# Mutations in an antibody Fv directed at a putative quinol monooxygenase

A histidine on a helix of the target, a putative bacterial quinol monooxygenase, lay where both chains of the antibody Fv met the protein. All structures and binding outcomes here came from computation, and none was measured.

Target sequence: MSSDNQAITVLGQVRAKARHEADVRAGLQALIEPARLESGCISYEMFEDVEHTGSFYFVEEWESQSALHLHVKRLQPHMNKILPMLSQQLQISVIRPPE

Starting Fv: VH: QVQLKESGPGLVAPSQSLSITCTVSGFSITDYDANWVRQPPEKGLEWLGMIEIDGSIAYNSALKSRLSITKDNSKSQVFLKMNSLQTDDTARYYCAMYHYDYLTVYWGQGTLVTVSA VL: NIMMTQSPSSLAVSAGEKVTMSCKSSQSLYLLVYKKNDFAWYQQKPGQSPKLLIYWASNRASGVPDRFTGSGSGTDFTLTINSVQTEDLAVYYCHQDLDGVTFGGGTKLEIK

Co-folded model of the target and the binder:
């Protein structure tokens, strides 16, 4: 495990079911500004695949493990509402620069 | 050595306020969510509220109007105030420190508060 | 507002017997980022403060004997004591801290 004070990057991939693309997009977009205002958020960016409507990507950076801890707890209820509209299991990775 | 010590009034008259201080030694409280939990005699555990690492506060919704939680990181102290006590508020009141690693948690021994005329 | 429902509320067994108790949450406790359940079991022996027994639904806390096994995921969780000892007399509480904190109502374990 990395140091508690080392910056942490999170990569997410989210794919909406057909007929749910707009609802998923809106639900995910609503998370962005609140996340950016959280203590310890360095960046929080959302992208949509140009060739696959309803495929979304997140690139997040957090100052520390404690900052990510608070975000994870606050995020979960909102994601639980989105999960039934997803066509695939979420792909989430917590990553760091290679050694 | 890690210690959490709750300090409170022991006996409180109905309709009065309760103030309890949790004093922590042996670690820094800055990396912990600080929680208050009570247990009436012969009954289960009831969460009252917490003050999170970043100072954000959450309360048990049934009790929210009567509760105030604050902390002082420099003194390693967490404070609970509860207003308008009634006899069914008689309980042992605990502070508990939850680390962001999800596995480190420290509990105080609790302080008994009796609400009686 | 996550509700935690434990069953049974009490049970009595002889030393050496296997014990199973369950807990259901009103919402999934599976943290998507960590791929783990934000679920714990606490043990409270008479006259003592609660003690963390199991974290992440299935990991034994330091010093907890191998006879204690946590299992389950999402909304359904189980604590098993493989061969109950007399010192296991306690109330066992399930616990979530994903949205505030909620304890289950407790399962009182008595040794005949």
């Amino acid at each position: 495990m990395s140091s508690d004070n080392q910056a942490i990057t999170v990569l997410g991939q989210v794919r909406a079911k057909a007929r749910h693309e707009a609802d998923v997009r809106a639900g995910l977009q609503a998370l962005i500004e609140p996340a950016r205002l959280e203590s310890g958020c360095i960046s929080y960016e959302m992208f949509e695949d140009v060739e696959h409507t309803g495929s979304f990507y997140f690139v997040e950076e957090w100052e520390s493990q404690s900052a990510l801890h608070l975000h994870v707890k606050r995020l979960q209820p909102h994601m639980n509402k989105i999960l039934p509209m997803l066509s695939q299991q979420l792909q989430i990775s917590v990553i760091r620069p290679p050694e | 050595q890690v210690q959490l010590k709750e300090s409170g009034p022991g006996l409180v008259a109905p309709s009065q306020s309760l103030s309890i201080t949790c004093t922590v030694s042996g670690f820094s409280i800055t990396d912990y969510d600080a929680n208050w939990v009570r247990q009436p005699p012969e009954k289960g555990l009831e969460w009252l509220g917490m003050i999170e690492i970043d100072g954000s506060i959450a309360y048990n919704s049934a009790l929210k109007s009567r509760l105030s939680i604050t902390k002082d990181n420099s003194k390693s102290q967490v404070f609970l105030k509860m207003n308008s006590l009634q006899t069914d508020d008689t309980a042992r009141y605990y502070c508990a420190m939850y680390h962001y690693d999800y596995l480190t948690v420290y509990w105080g021994q609790g302080t008994l508060v009796t609400v009686s005329a | 507002n996550i509700m935690m429902t434990q069953s049974p509320s009490s049970l009595a067994v002889s030393a050496g017997e296997k014990v199973t108790m369950s807990c259901k949450s009103s919402q999934s406790l599976y943290l998507l980022v960590y791929k783990k359940n934000d679920f714990a079991w606490y043990q409270q022996k008479p006259g003592q403060s609660p003690k963390l027994l199991i974290y992440w639904a299935s990991n034994r806390a330091s010093g907890v004997p191998d006879r204690f096994t946590g299992s389950g995921s999402g909304t359904d969780f189980t604590l098993t004591i493989n061969s109950v000892q007399t010192e296991d007399l306690a109330v066992y509480y399930c616990h979530q801290d994903l949205d505030g904190v909620t304890f289950g109502g407790g399962t009182k374990l008595e040794i005949k």

Numbering is sequential along each chain. Antibody residues are labelled heavy-chain or light-chain, and unlabelled residues are the target's. Initially, heavy-chain Asp33 and Tyr102 hydrogen-bonded to His69, heavy-chain Glu52 and Asp54 formed salt bridges with Arg74, and CDR-L1 lay across Val72, Gln76 and Ile92. Each mutant was made from, and judged against, the incumbent, the best design so far.

## Heavy-chain I53S with light-chain V33L and Y34F

The predicted effect of these mutations on binding was a large reduction. Light-chain Leu33 gained contact with Leu68, but light-chain Phe34 lacked the hydroxyl that had bonded to Gln65. Heavy-chain Asp33 and Tyr102 also lost their hydrogen bonds to His69, while heavy-chain Ser53 remained peripheral. No single mutation could be blamed.

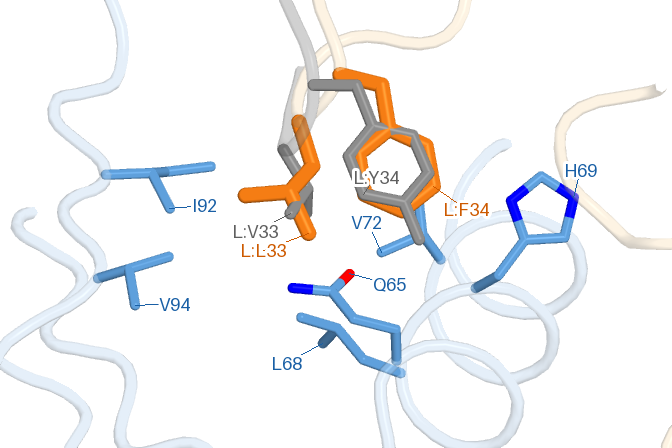
Light-chain V33L and Y34F beside Gln65, Leu68, His69 and Val72, with old side chains gray, new ones orange and target residues blue. Throughout, dashed lines are the polar contacts of just the one model drawn; the text goes by what most predictions agree on, which may be fewer bonds.

## Heavy-chain D54N

This CDR-H2 mutation yielded a far looser predicted binder. The amide still packed on Leu70 but could not form the salt bridge with Arg74, and heavy-chain Asp33 lost its bond to His69. Since little changed in size, the missing charge was the likely cause.

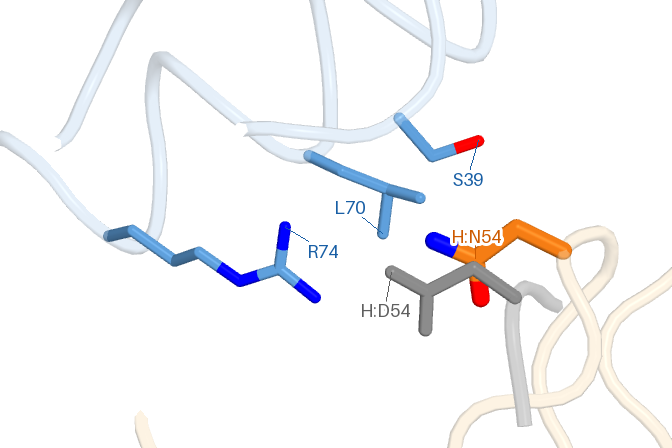
Heavy-chain D54N with Ser39, Leu70 and Arg74.

## Light-chain L32N

For predicted binding, L32N was beneficial. The leucine had packed on Gln76, Met79, Leu83 and Leu90. The asparagine gave up some of this packing, but kept the backbone hydrogen bond to Gln76 and added another through its side chain. That polar pairing apparently outweighed the lost nonpolar contact, and the mutant became the incumbent.

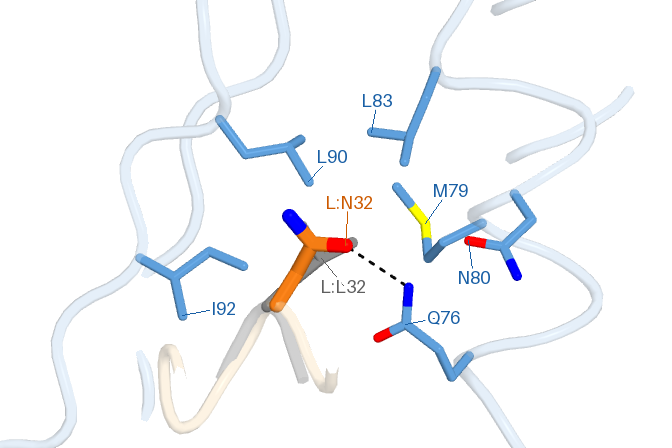
Light-chain L32N with Gln76, Met79, Leu83 and Leu90.

## Heavy-chain I53V and Y102G with light-chain V33Y and Y34F

The computed call on this combination was better. Light-chain Val33 had touched only Val72 and Ile92, whereas the tyrosine also reached Val10, Leu68 and Leu75 and hydrogen-bonded to Glu60. Its ring and hydroxyl plausibly suited a nonpolar pocket containing a carboxylate.

Light-chain Phe34 traded the incumbent's hydrogen bond to His69 for packing on Leu68. Heavy-chain Val53 settled against Leu70, and heavy-chain Tyr102 had already lacked steady contact. Although light-chain Lys35 and Asp97 lost polar interactions, the whole set was carried forward, with the credit unassigned.

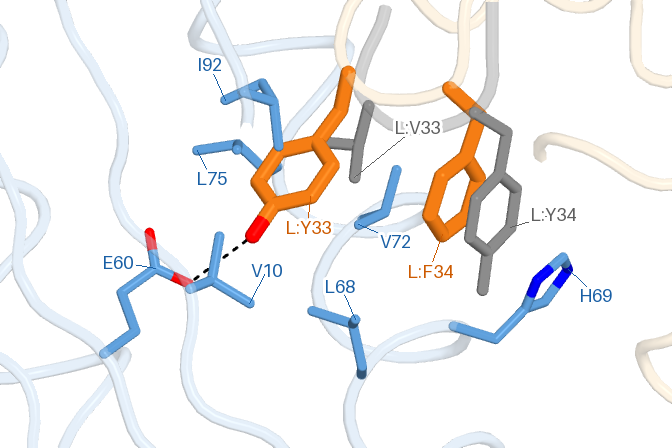
Light-chain V33Y and Y34F with Val10, Glu60, Leu68, His69, Val72 and Ile92.

## Heavy-chain V53W with light-chain Y33W and L98W

Modelled binding fell sharply with these tryptophans. The Fv could not be placed reliably, so its contacts were unknown. The indole may have been too bulky for the pocket that had held light-chain Tyr33, although the other mutations could also have caused crowding.

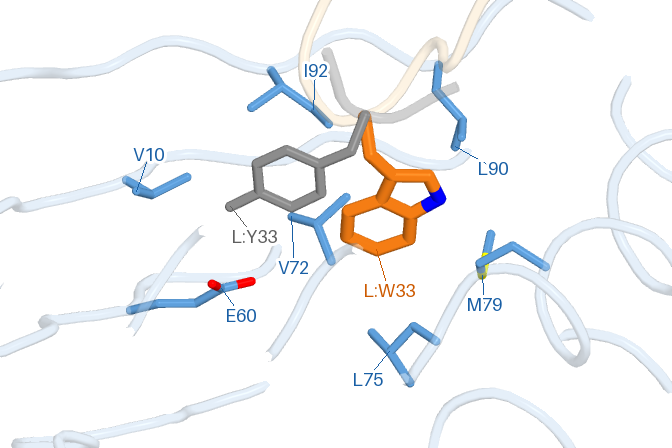
Light-chain Y33W with Val10, Glu60, Val72 and Leu75.

## Heavy-chain Y100L

This CDR-H3 mutation gave a much weaker predicted binder. The tyrosine had spanned Asp4, Gln65, Ser66 and His69. Leucine lost Asp4 and Gln65, and new contact with Leu70 and a backbone bond to His69 did not compensate. The patch seemed to need the reach of a flat ring.

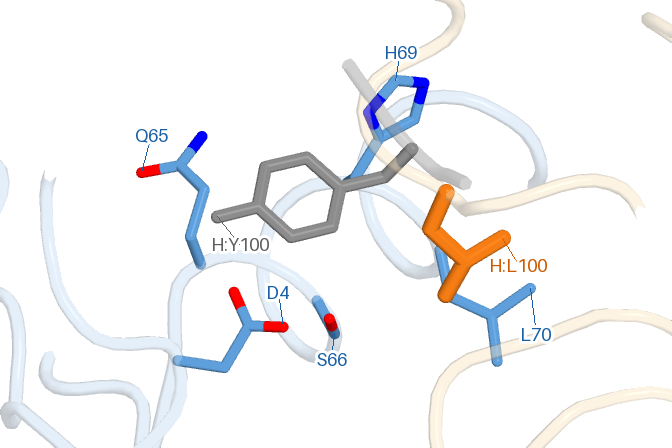
Heavy-chain Y100L with Asp4, Gln65, Ser66, His69 and Leu70.

## Heavy-chain Y100N with light-chain N32M and Y33L

For expected binding, these mutations were very harmful. No dependable pose emerged. Together they removed the ring over Gln65, the amide that bonded to Gln76 and the hydroxyl that reached Glu60, and any of these losses may have mattered.

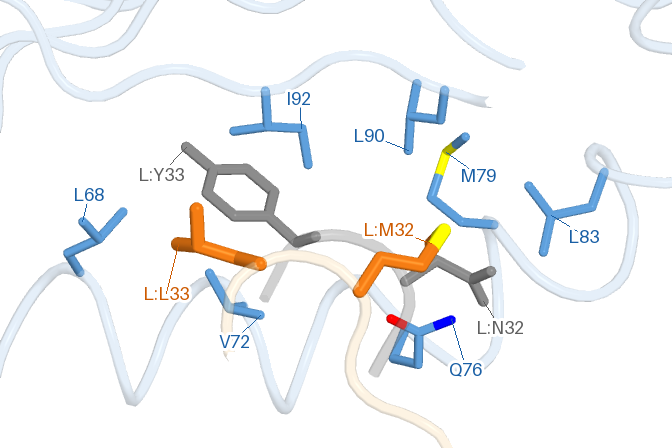
Light-chain Y33L and N32M with Leu68, Val72, Gln76 and Leu83.

## Heavy-chain E52Q with light-chain N32L and D38E

The prediction for this mutant was far worse. Heavy-chain Gln52 lost the salt bridge to Arg74 and most contact with Leu70, while light-chain Glu38 only grazed His69 and Lys73. Light-chain Leu32 gave up the side-chain bond to Gln76, reversing an earlier gain and probably contributing to the decline.

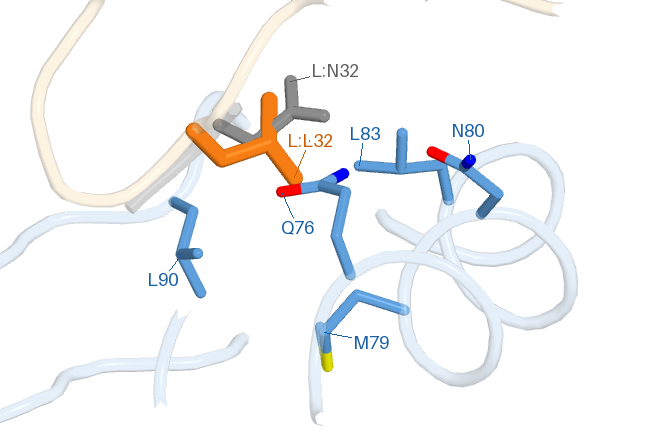
Light-chain N32L with Gln76, Met79 and Leu83.

## Heavy-chain S56W with light-chain Y33L, F34Q and K35S

The computed effect was a steep loss of binding. The model found no convincing placement. The mutations removed both CDR-L1 rings that had packed on Leu68 and Val72, along with the heavy-chain serine that bonded to Arg74, so several anchors were probably weakened together.

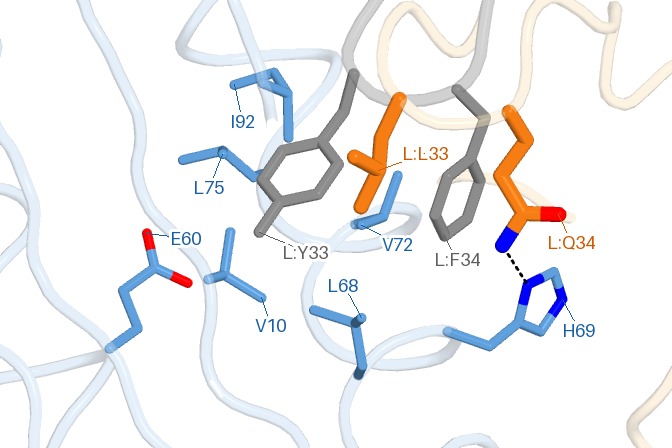
Light-chain Y33L and F34Q with Glu60, Leu68, His69 and Val72.

## Heavy-chain E52Q with light-chain N32V and F34Y

These mutations produced a looser predicted binder. Light-chain Val32 kept its backbone bond to Gln76 but lost the side-chain bond, consistent with a preference for asparagine. Light-chain Tyr34 bonded to His69 but left Leu68, and heavy-chain Gln52 again lacked the Arg74 salt bridge.

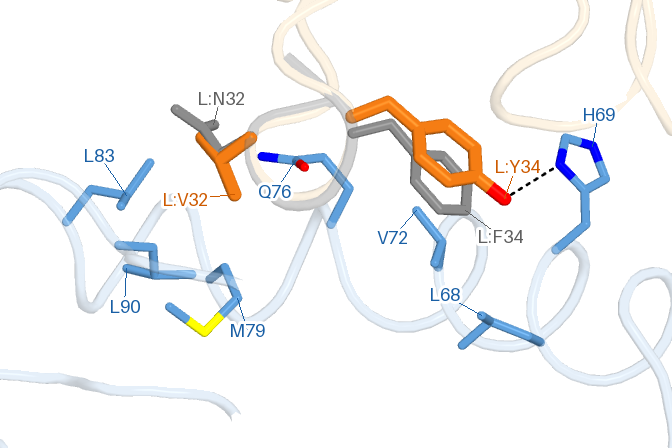
Light-chain N32V and F34Y with Leu68, His69, Val72 and Gln76.

## Heavy-chain S56D and Y100L with light-chain Y33D and D38E

For modelled binding, this set was severely detrimental. The Fv adopted a different pose. Light-chain Asp33 retained only Val72, and its charge was presumably ill suited to a nonpolar pocket containing Glu60. Heavy-chain Asp56 lost Arg74, and heavy-chain Leu100 shifted toward Leu70 and Lys73. New bonds from light-chain Glu38 to His69 and Lys73 did not rescue the mutant.

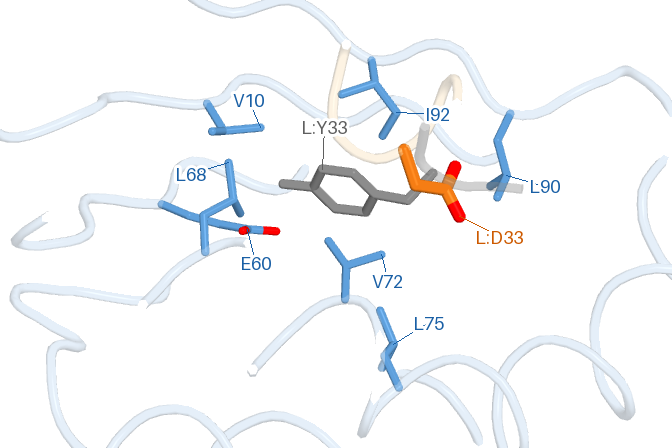
Light-chain Y33D with Val10, Glu60, Leu68 and Val72.

## Heavy-chain S56Y with light-chain Y30F, F34L and D38Y

The computed verdict was much worse. Without a trustworthy pose, contacts could not explain it. Light-chain Tyr30 and Asp38 had been marginal, whereas heavy-chain Ser56 had bonded to Arg74 and light-chain Phe34 had covered Leu68, His69 and Val72.

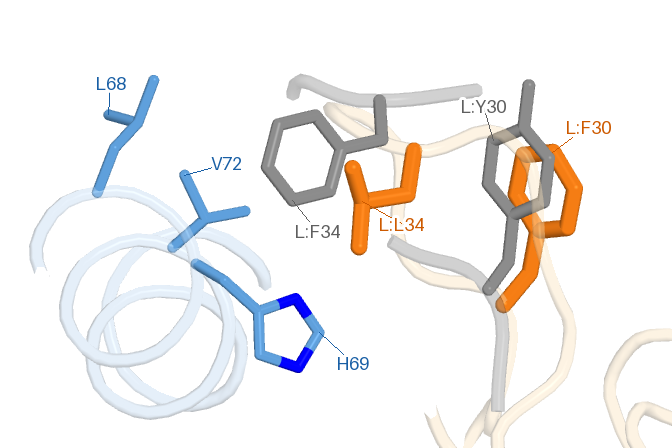
Light-chain F34L and Y30F with Leu68, His69 and Val72.

## Heavy-chain D31G and E52Q with light-chain D38E

The predicted effect on binding was an improvement. In CDR-H1, heavy-chain Asp31 had bonded to Ser3 but sat close to the like-charged Asp4, and glycine probably relieved that repulsion. The longer light-chain Glu38 hydrogen-bonded to His69, while heavy-chain Gln52 kept its packing on Leu70 without the salt bridge.

E52Q and D38E had both appeared in poorer mutants, which made D31G an attractive explanation, but those mutants carried other changes too. All three mutations passed into the new incumbent.

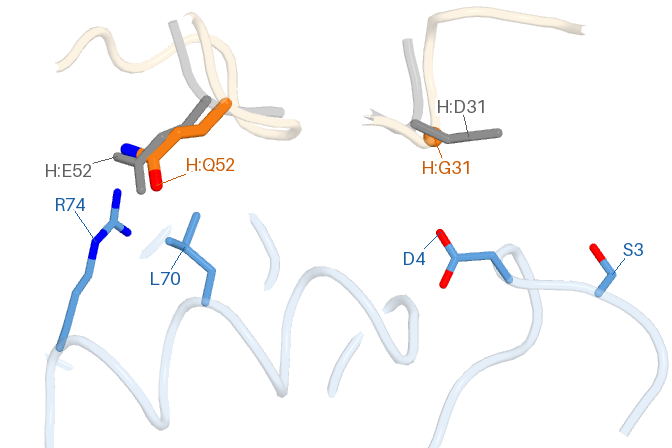
Heavy-chain E52Q and D31G with Ser3, Asp4, Leu70 and Arg74.

## Heavy-chain V53L

This mutation yielded a predicted binder about equivalent to the incumbent. Leucine added Leu70 to the existing contact with Ser66, and heavy-chain Tyr100 gained a backbone bond to His69, but light-chain Leu98 lost Lys73. The changes may have offset one another, and valine was retained.

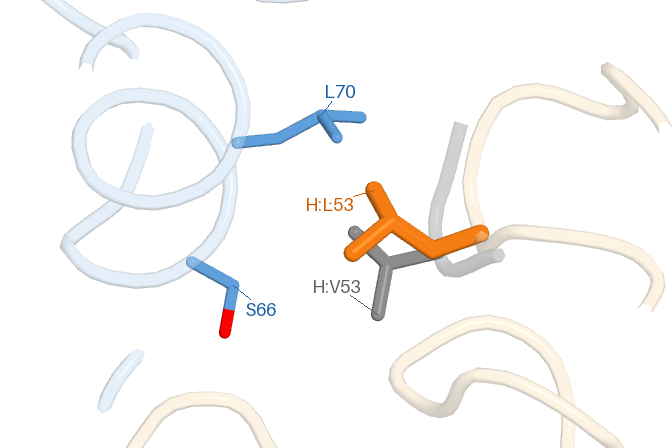
Heavy-chain V53L with Ser66 and Leu70.

## Heavy-chain Y100F with light-chain Y33A, F34L and K35Y

For predicted binding, this combination was harmful. Heavy-chain Phe100 preserved the tyrosine's packing, and light-chain Tyr35 gained bonds to the backbone of Leu90 and Ile92. However, light-chain Ala33 lost Val10, Glu60, Leu68 and Leu75, and light-chain Leu34 also left Leu68. The emptied pocket probably cost more than the new bonds returned.

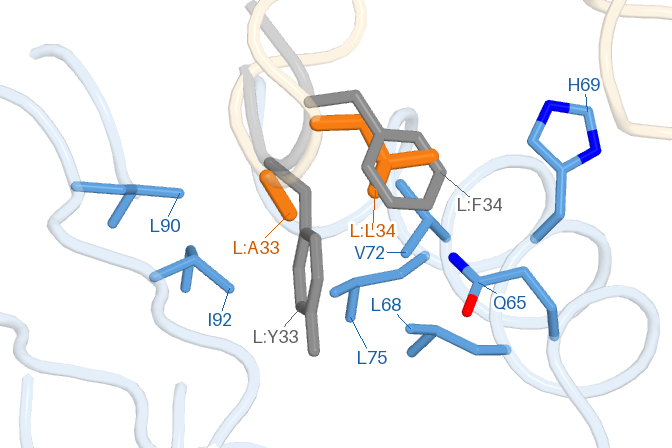
Light-chain Y33A and F34L with Leu68, His69, Val72, Leu75 and Ile92.

## Light-chain L31Q, Y33W and L98D

The modelled outcome was far worse. The pose was too uncertain to interpret. Polar side chains replaced leucines that had packed on Lys73 and, for light-chain Leu31, on Val72 and Gln76. Tryptophan again displaced the pocket tyrosine, though not in isolation.

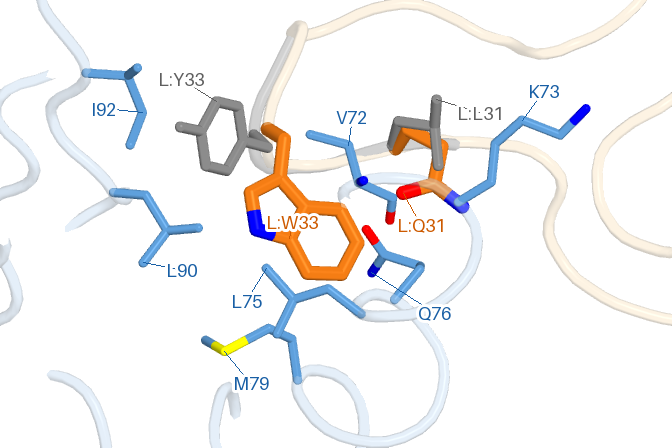
Light-chain Y33W and L31Q, laid onto the earlier design's pose, with Val72, Lys73, Leu75 and Gln76.

## Heavy-chain V53T, S56P and Y100Q with light-chain Y33F

Predicted binding was greatly reduced by these mutations. Light-chain Phe33 kept most of the pocket but lost Glu60 and Leu75. Heavy-chain Gln100 contacted only Ser66, which heavy-chain Thr53 merely brushed. Heavy-chain Pro56 lost the bond to Arg74, and the heavy-chain Asp54 salt bridge vanished too, perhaps because proline distorted the loop.

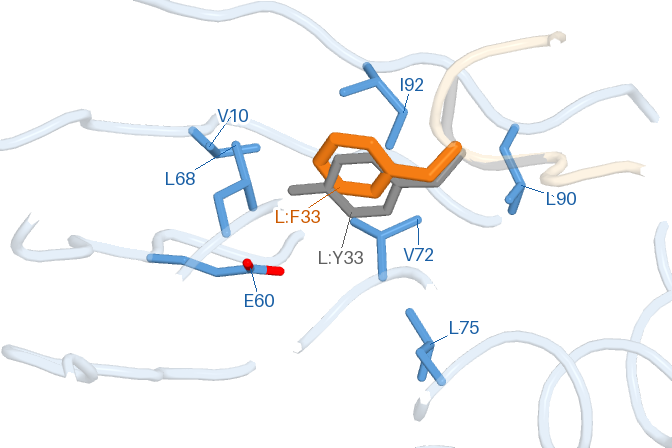
Light-chain Y33F with Val10, Glu60, Leu68, Leu75 and Ile92.

## Heavy-chain Y100L with light-chain L31Y, F34L and K35T

This set gave a far looser binder in the model. No reliable complex was obtained. Y100L had been damaging alone and may have sufficed, although the CDR-L1 mutations also altered side chains that had packed on Val72.

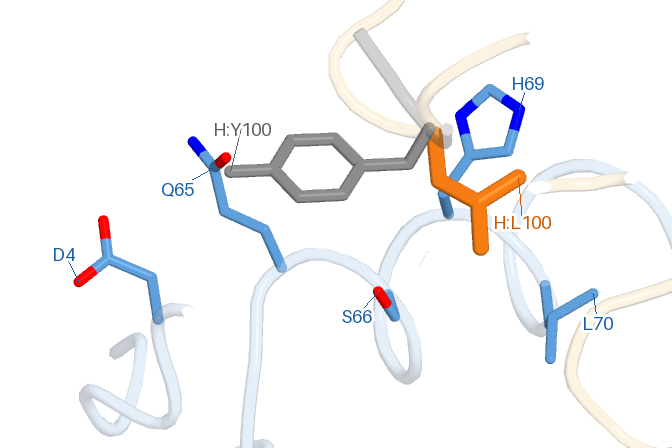
Heavy-chain Y100L with Asp4, Gln65, Ser66 and His69.

## The resulting design and the preferences of the site

The best design carried heavy-chain D31G, E52Q, I53V and Y102G with light-chain L32N, V33Y, Y34F and D38E. Its interface was modelled with confidence, and its predicted binding was far better than that of the starting Fv.

Final Fv: VH: QVQLKESGPGLVAPSQSLSITCTVSGFSITGYDANWVRQPPEKGLEWLGMIQVDGSIAYNSALKSRLSITKDNSKSQVFLKMNSLQTDDTARYYCAMYHYDGLTVYWGQGTLVTVSA VL: NIMMTQSPSSLAVSAGEKVTMSCKSSQSLYLNYFKKNEFAWYQQKPGQSPKLLIYWASNRASGVPDRFTGSGSGTDFTLTINSVQTEDLAVYYCHQDLDGVTFGGGTKLEIK

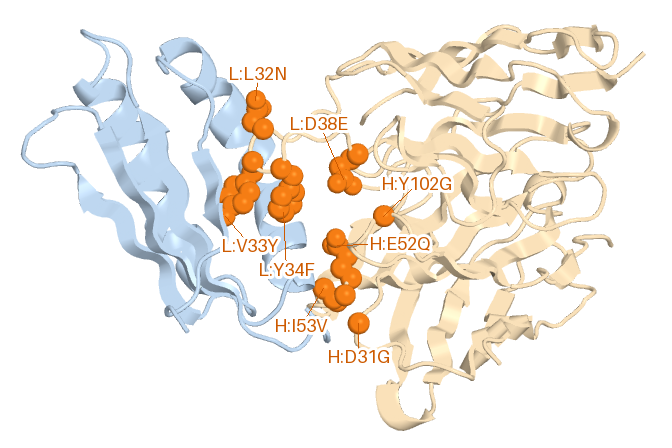
The final complex, with the target pale blue, the Fv pale orange and side chains that differ from the start as orange spheres.

Single mutations gave the firmest evidence. The predictions favored an acidic heavy-chain Asp54 against Arg74, an aromatic heavy-chain Tyr100 across Asp4, Gln65, Ser66 and His69, and the amide of light-chain Asn32 beside Gln76. Valine and leucine served about equally at heavy-chain position 53.

On evidence from combined mutations, they also favored light-chain Tyr33 filling the nonpolar pocket and bonding to Glu60, light-chain Phe34 on Leu68 and His69, and a small hydrogen-bonding heavy-chain Ser56 near Arg74. Light-chain Leu31 and Leu98 supplied packing along the helix, and light-chain Glu38 supplied a polar partner for His69.

The predictions argued against neutralizing heavy-chain Asp54 or replacing heavy-chain Tyr100 with a non-aromatic residue. More tentatively, they disfavored shrinking, enlarging or charging light-chain Tyr33, making light-chain position 32 nonpolar, and leaving an acidic side chain beside the target's Asp4.